Let's begin with a tyrosine. It stands on a helix of our target, an HTH crp-type domain-containing protein from Spirochaetia, and offers a broad aromatic ring for a binder to lean on.

Here is the target: MNVSGSSGMNAGESRSSDETMLRALKLAGATFLSAVREDSLKRLLSDALFVDLPSNTVIYRPGDKSKMLIVESGEGRMLLDSSDGRRMVVRHFSRGEVIGLVACLGGPVDLTVETIQPVSALLIGDETLNRCASVDPILALELARQCAYRVYGVMEELRSMAFDDVYKRLVRHILKITGNPDRATVARITQQELADSIATSREVVSRSLKKLRESGWLATHPDSPGLIEVKDPQALRAEL

And here is our starting binder, a 112-residue nanobody: EVQLVESGGGLVQAGGSLRLSCVASGITLRYGALAWYRQPPGNERDWVATIVGDATNYADSVKGRFTVSRDNAKNTLYLQMNSLEPEDTATYYCWDQLRAIWGQGTLVTVSS

Modelled complex:
Amino acid sequence: MNVSGSSGMNAGESRSSDETMLRALKLAGATFLSAVREDSLKRLLSDALFVDLPSNTVIYRPGDKSKMLIVESGEGRMLLDSSDGRRMVVRHFSRGEVIGLVACLGGPVDLTVETIQPVSALLIGDETLNRCASVDPILALELARQCAYRVYGVMEELRSMAFDDVYKRLVRHILKITGNPDRATVARITQQELADSIATSREVVSRSLKKLRESGWLATHPDSPGLIEVKDPQALRAEL
Amino acid sequence: EVQLVESGGGLVQAGGSLRLSCVASGITLRYGALAWYRQPPGNERDWVATIVGDATNYADSVKGRFTVSRDNAKNTLYLQMNSLEPEDTATYYCWDQLRAIWGQGTLVTVSS
Repeated sequence: MNVSGSSGMNAGESRSSDETMLRALKLAGATFLSAVREDSLKRLLSDALFVDLPSNTVIYRPGDKSKMLIVESGEGRMLLDSSDGRRMVVRHFSRGEVIGLVACLGGPVDLTVETIQPVSALLIGDETLNRCASVDPILALELARQCAYRVYGVMEELRSMAFDDVYKRLVRHILKITGNPDRATVARITQQELADSIATSREVVSRSLKKLRESGWLATHPDSPGLIEVKDPQALRAEL
Repeated sequence: EVQLVESGGGLVQAGGSLRLSCVASGITLRYGALAWYRQPPGNERDWVATIVGDATNYADSVKGRFTVSRDNAKNTLYLQMNSLEPEDTATYYCWDQLRAIWGQGTLVTVSS
């Protein structure tokens, strides 16, 4: 049995591998990874894979090992479950965002992560990420900055939960989910999902939405109760 | 509280230049992973440029024509757009990657 490392049969594989690496470099370059030198980035991306995930798919559950995903297209969300069965939407993610990073560095996964739309993403293994970070101080520093930003996000959420009443939490969340250019000033979210996201009951949300609609700041859609349309975003911001 | 506000868009003839600004309030841009995206009429949002620290990266369609920069003293992200083509017509958005915060956008129209 002889194995030859000669050329000939590798031309198609080389082009496909080159195209995959070029695609990966382009996607990574749109993220914080643009700070990493290209040779180090190529090492990080050397065993990365593009994956396609169907809509409404659970990617991770608490306790799972994580891989880092750089989202190329599609949309999903991260959820925190309470022991009483409520679910808080921690954040949405879409094109250009990086998910699973914290769990790759400090594991395991502590949130449920799921798709809403079909997702195309670049998947980077936790072992590869940690190995590359151990020998590249620029990559390690940028990962630390990513973690630092997430800590500020957690502190803001704690401040809101400690000091904001339900009405302010509702207004803040509505502005968050309707202000994204990939989503119009209209969002499709049920009252139960909204209640879960701000840690309250559906009844409280229903009453608060009624007040906001009566103020004229949200549009009235009696035939579409899962439709939130902001008519006056400036008025909503003033309530914060 | 935390806002990104773009400005500097407008109507310009092909071959012209514009500089877009994105002023941040409530956050510092110094250490952010920041980007410009654009959404041409009737099309998907496209990545344009990213700046992280001193590192910059550009979409192929804008390399050599557009320059992203940051002024930390003014907490402002810039996009200098030169040699504009009609295909550059779009609403331009600035974006803080980590917080997933978008500006409201500024319209650039390039006429032939």

That tyrosine is the target's Y149, with each chain numbered sequentially rather than by an antibody scheme. The nanobody's CDR3 loop rests against it, CDR2 lies along the target's G29 to A35, and the framework reaches the target's R95 and N180 to D182. Every structure and every change in binding you'll meet is computed, not measured.

## Step 1: Y31I/L98F

If you make Y31I/L98F in this binder, predicted binding goes down. Originally, Y31 in CDR1 lies against the target's R145, and L98 in CDR3 against its Q146 and Y149. We remove a ring from one loop and add one to the other, but the variant can't be placed reliably, so we have no new contacts to explain the loss.

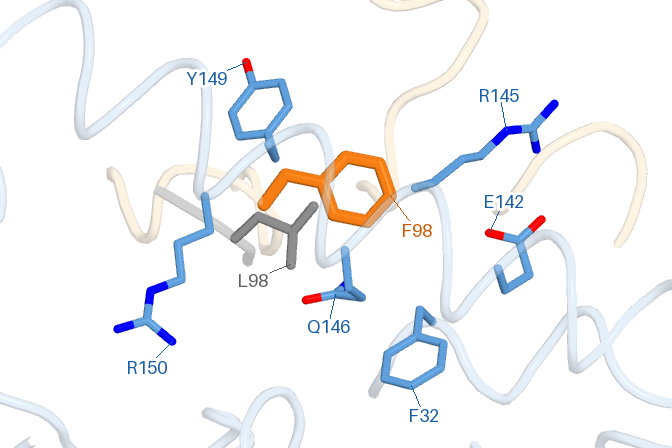
L98F near the target's R145, Q146 and Y149, with the old side chain gray, the new one orange and target residues blue. Each close-up shows one of several predicted models, with close polar atoms joined by dashes; the text counts only contacts that most of the models share.

## Step 2: T50F/V52Q

Against the best design so far, still our starting sequence, T50F/V52Q loses on predicted affinity. In CDR2, T50 hydrogen-bonds to the backbone of target A30, while V52 nestles against target F32 and A35. The new arrangement is uncertain, but phenylalanine lacks threonine's hydroxyl, and glutamine brings a polar group to a greasy patch. Either could hurt.

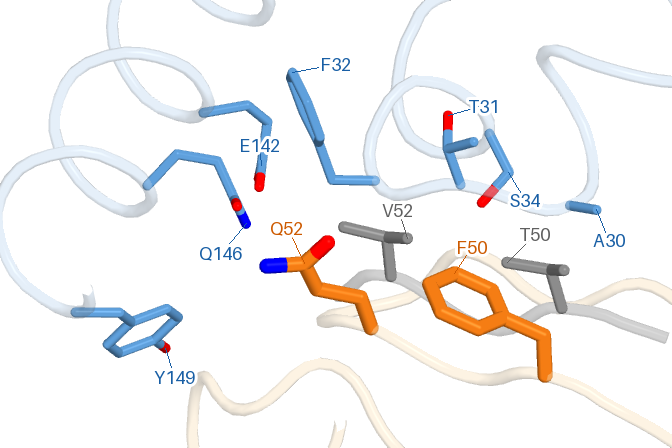
T50F/V52Q beside the target's A30, T31 and F32.

## Step 3: T28I/Y31L

The T28I/Y31L variant is predicted to bind far less tightly than the starting design. The binder's T28 only grazes target Y149, so I suspect the loss of the tyrosine ring lying against target R145. With paired substitutions and no dependable structure, that remains a guess.

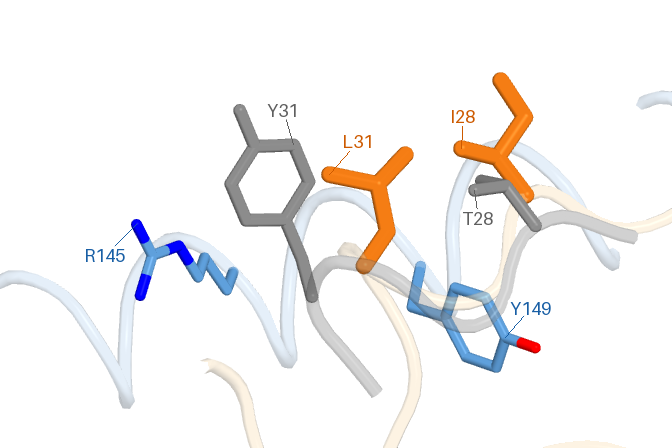
T28I/Y31L with the target's R145 and Y149.

## Step 4: Y31W/Q97H

Make Y31W/Q97H, and predicted binding drops sharply. Tryptophan keeps an aromatic ring at binder position 31, though a bulkier one. Histidine replaces a CDR3 glutamine that hydrogen-bonds to the backbone of target F32, and may not reproduce its reach. The modelled complex is too uncertain to check.

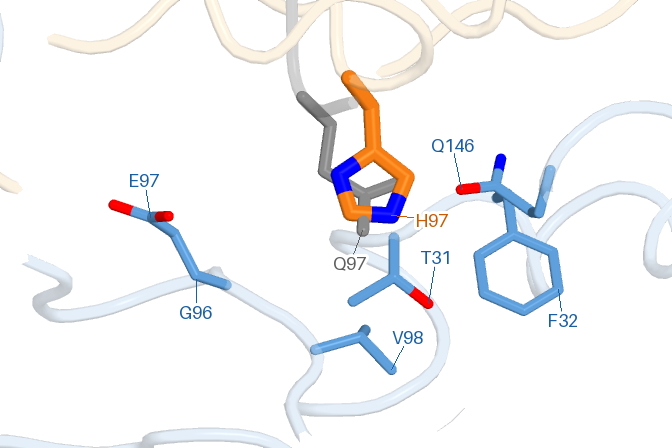
Q97H among the target's T31, F32 and Q146.

## Step 5: A55S/L98F

Against the starting design, A55S/L98F loses heavily on computed affinity. A55 in CDR2 only brushes the target's S34 and A35, and the variant has no trustworthy placement. Both variants carrying L98F have now lost, which suggests that a ring fits poorly beside target Q146 and Y149, though neither isolates it.

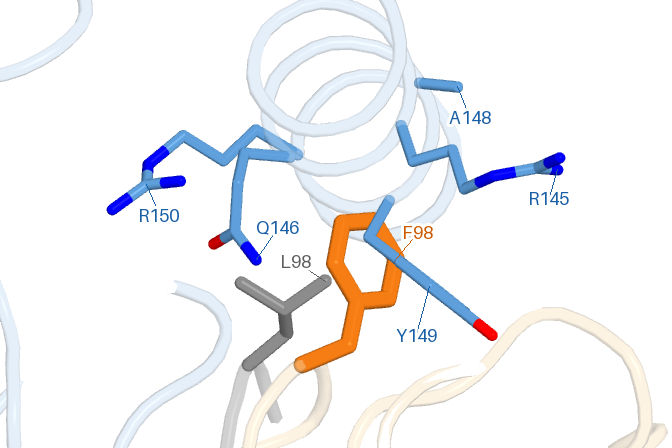
L98F laid onto the earlier design's pose, near the target's Q146 and Y149.

## Step 6: V52P/L98G

The V52P/L98G complex is predicted to hold together less tightly than the starting one. This time we can inspect it. Proline touches target S34 and A35 but gives up valine's contact with target F32. Glycine, with no side chain, leaves target Q146 and scarcely reaches Y149. The binder's W95 also slips off target G96, so thinner packing is a plausible cause.

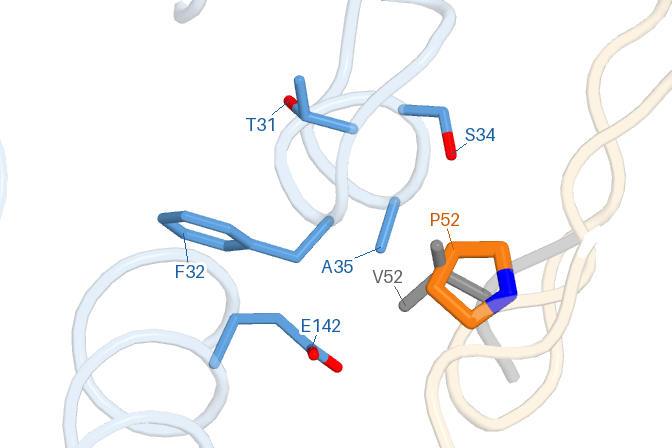
V52P beside the target's F32, S34 and A35.

## Step 7: T50H/A55Q

If you make T50H/A55Q, expected binding falls a long way. Both CDR2 side chains grow, and we again remove the threonine that bonds to the backbone of target A30. Perhaps there is little room here, though no reliable structure confirms it.

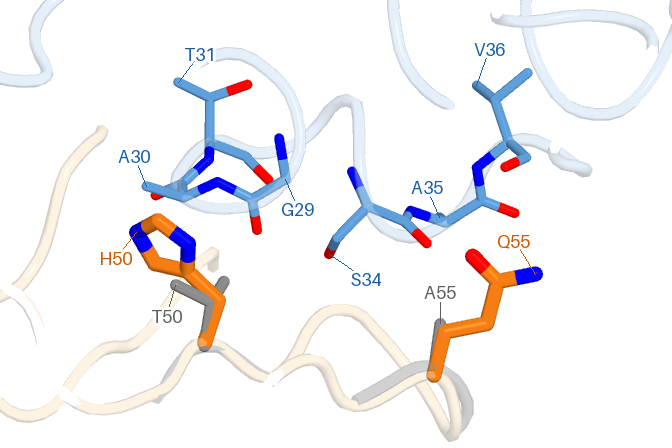
T50H/A55Q laid onto the earlier design's pose, along the target's A30, S34 and A35.

## Step 8: Y31N/L98N

Against the starting design, Y31N/L98N wins on predicted affinity. The binder's N31 still rests on target R145, so that contact doesn't require a ring. Its N98 stays against target Y149 and now hydrogen-bonds to target Q146, where leucine only packed. Asparagine is close to leucine in size, and its amide can pair with glutamine's. That bond is an appealing explanation, but the substitutions arrive together, and we carry both forward.

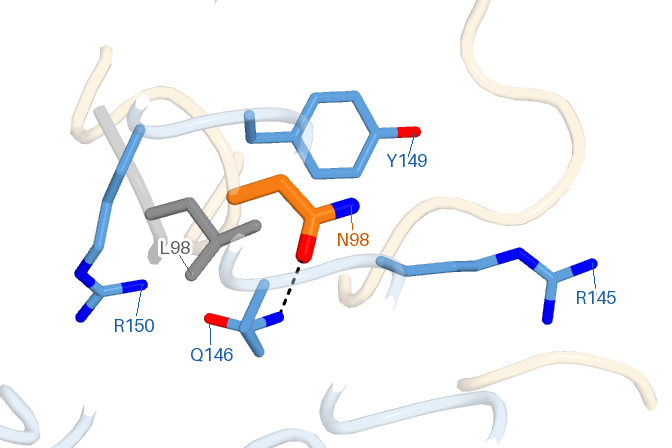
L98N with the target's Q146 and Y149.

## Step 9: T50I/Q97F

The T50I/Q97F variant is expected to bind much less tightly than our new best design so far. The binder's T50 and Q97 bond to the target backbone at A30 and F32, respectively, and neither replacement side chain can hydrogen-bond. Without a credible new structure, I can only infer that those backbone groups miss their partners.

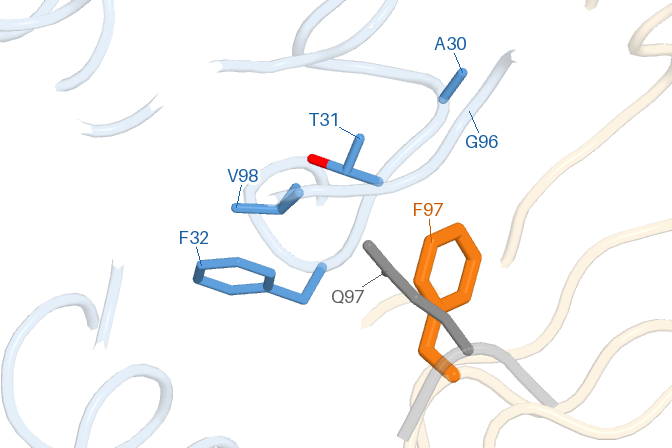
Q97F laid onto the earlier design's pose, near the target's T31 and F32.

## Step 10: T56E/N98P

Make T56E/N98P, and modelled binding goes down steeply. T56 in CDR2 hardly meets target S34, whereas the binder's N98 holds that bond to target Q146. Proline removes the amide and constrains the loop's backbone, a possible cause, although the variant's contacts can't be read with confidence.

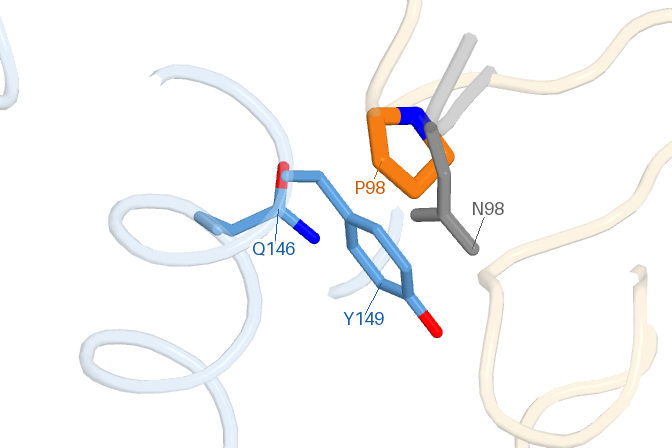
N98P beside the target's Q146 and Y149.

## Step 11: R30W/G32P

Against the best design so far, R30W/G32P comes out ahead on predicted affinity. Neither CDR1 residue does much directly: tryptophan skims target Y149 as arginine did, and proline just reaches it, where glycine had no steady contact.

Elsewhere, the binder's L29 settles against target Y149, its W47 meets target K26, and its Q97 gains a hydrogen bond to target Q146, while its W95 leaves target G96. Trading flexible glycine for rigid proline may set the loop in a helpful shape, but we can't separate that from tryptophan's effect. We keep both, alongside Y31N/L98N.

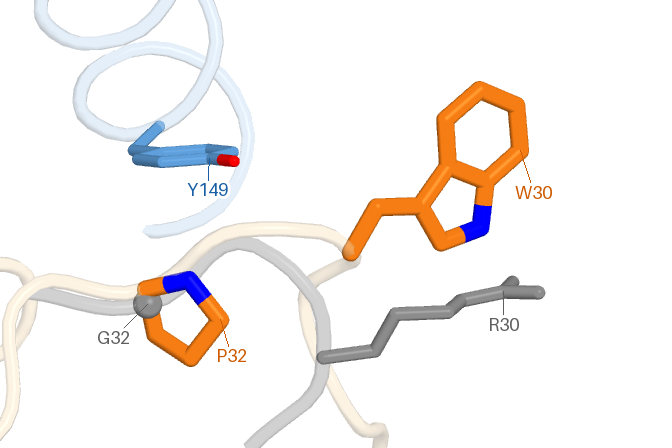
R30W/G32P near the target's Y149, with the old binder laid onto the new pose.

## Step 12: A55N/T56L

The A55N/T56L variant is computed to bind less tightly than that updated design. Asparagine touches target A35 as alanine did, and binder position 56 makes no lasting contact either way. The binder's W30 gains a backbone hydrogen bond to target Y149, but its W47 leaves target K26 and its Q97 loses the bond to target Q146. The cost seems indirect.

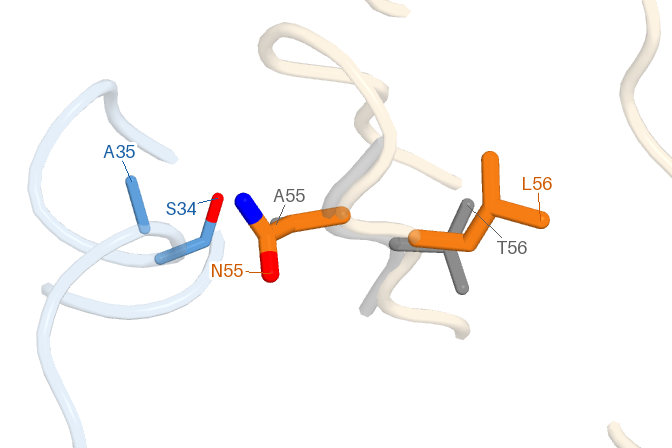
A55N/T56L beside the target's S34 and A35.

## Step 13: P32W/V52L

If you make P32W/V52L, predicted binding plunges. A bulky tryptophan replaces the proline at the edge of target Y149, and leucine lengthens the side chain facing target F32 and A35. No convincing complex emerges, so a reshaped CDR1 and a crowded CDR2 both remain possibilities.

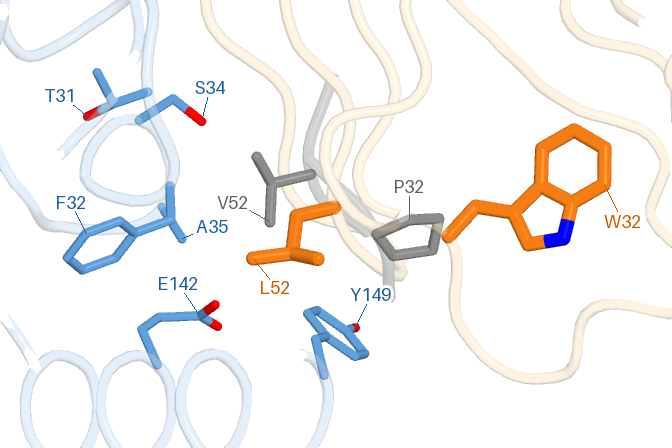
P32W/V52L with the target's F32, A35 and Y149.

## Step 14: V52F/N98S

Against the best design so far, V52F/N98S loses badly on expected affinity. Phenylalanine may be too large for valine's place against target F32 and A35, and serine may be too short to bond to target Q146. Both are inferences, since the variant's position on the target is unresolved.

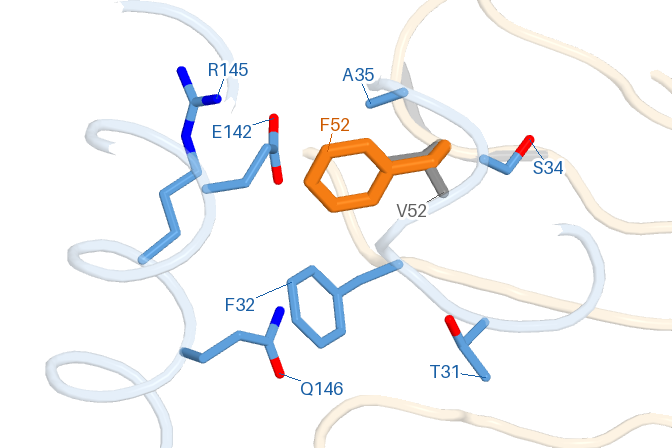
V52F laid onto the earlier design's pose, near the target's F32, S34 and A35.

## Step 15: A55D/R99S

The A55D/R99S complex is predicted to be far weaker than that of the best design so far. Aspartate still touches target A35, but puts a charge beside a nonpolar side chain. In CDR3, R99 forms a salt bridge with target E156, and serine offers no steady contact in its place.

The binder's R45 also loses its salt bridge to target D182, its Q97 loses the bond to target Q146, and its W95 shifts from target E97 to G96. The missing polar links probably contribute, though we can't blame either substitution alone.

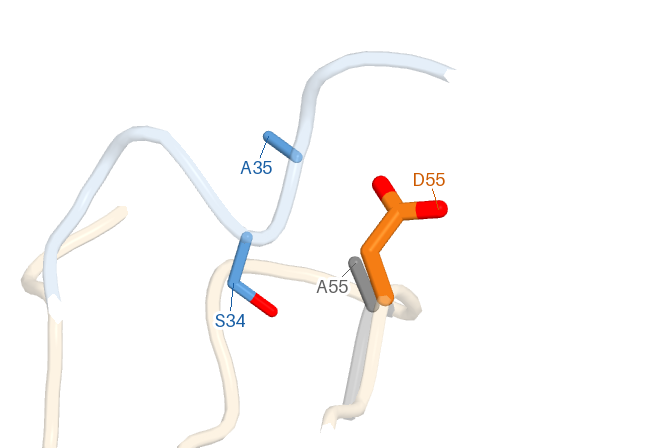
A55D beside the target's S34 and A35.

## What this target wants

Our best design overall carries R30W/Y31N/G32P/L98N. Its predicted binding is far better than the starting design's, with moderate confidence in the modelled interface.

Here is its sequence: EVQLVESGGGLVQAGGSLRLSCVASGITLWNPALAWYRQPPGNERDWVATIVGDATNYADSVKGRFTVSRDNAKNTLYLQMNSLEPEDTATYYCWDQNRAIWGQGTLVTVSS

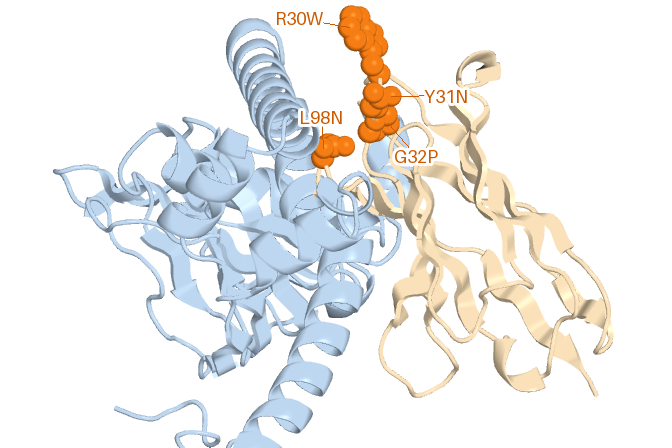
The whole final complex, with the target pale blue, the binder pale orange and the R30W/Y31N/G32P/L98N side chains as orange spheres.

So what do the predictions favor? In CDR3, they favor polar side chains with specific partners: an amide at 97 for the backbone of target F32, amides at 97 and 98 for target Q146, and arginine at 99 for target E156. In CDR1, they favor W30, N31 and P32 as a set, with the binder's L29 covering target Y149 and Y152. In CDR2, they favor compact residues: threonine at 50 for the backbone of target A30, and valine at 52 and alanine at 55 for the nonpolar patch around target F32 and A35.

The framework contributes too, although no step tests it. Its E44 and R45 pair with the target's R95 and D182, its W47 covers target K26, G29 and A30, and its Y93 and W102 meet target P181.

The predictions argue against extra bulk at binder positions 50, 52 and 55, rings at 97 or 98, and removing the charge at 99. Every step changes a pair of residues, so take these as patterns to test one substitution at a time.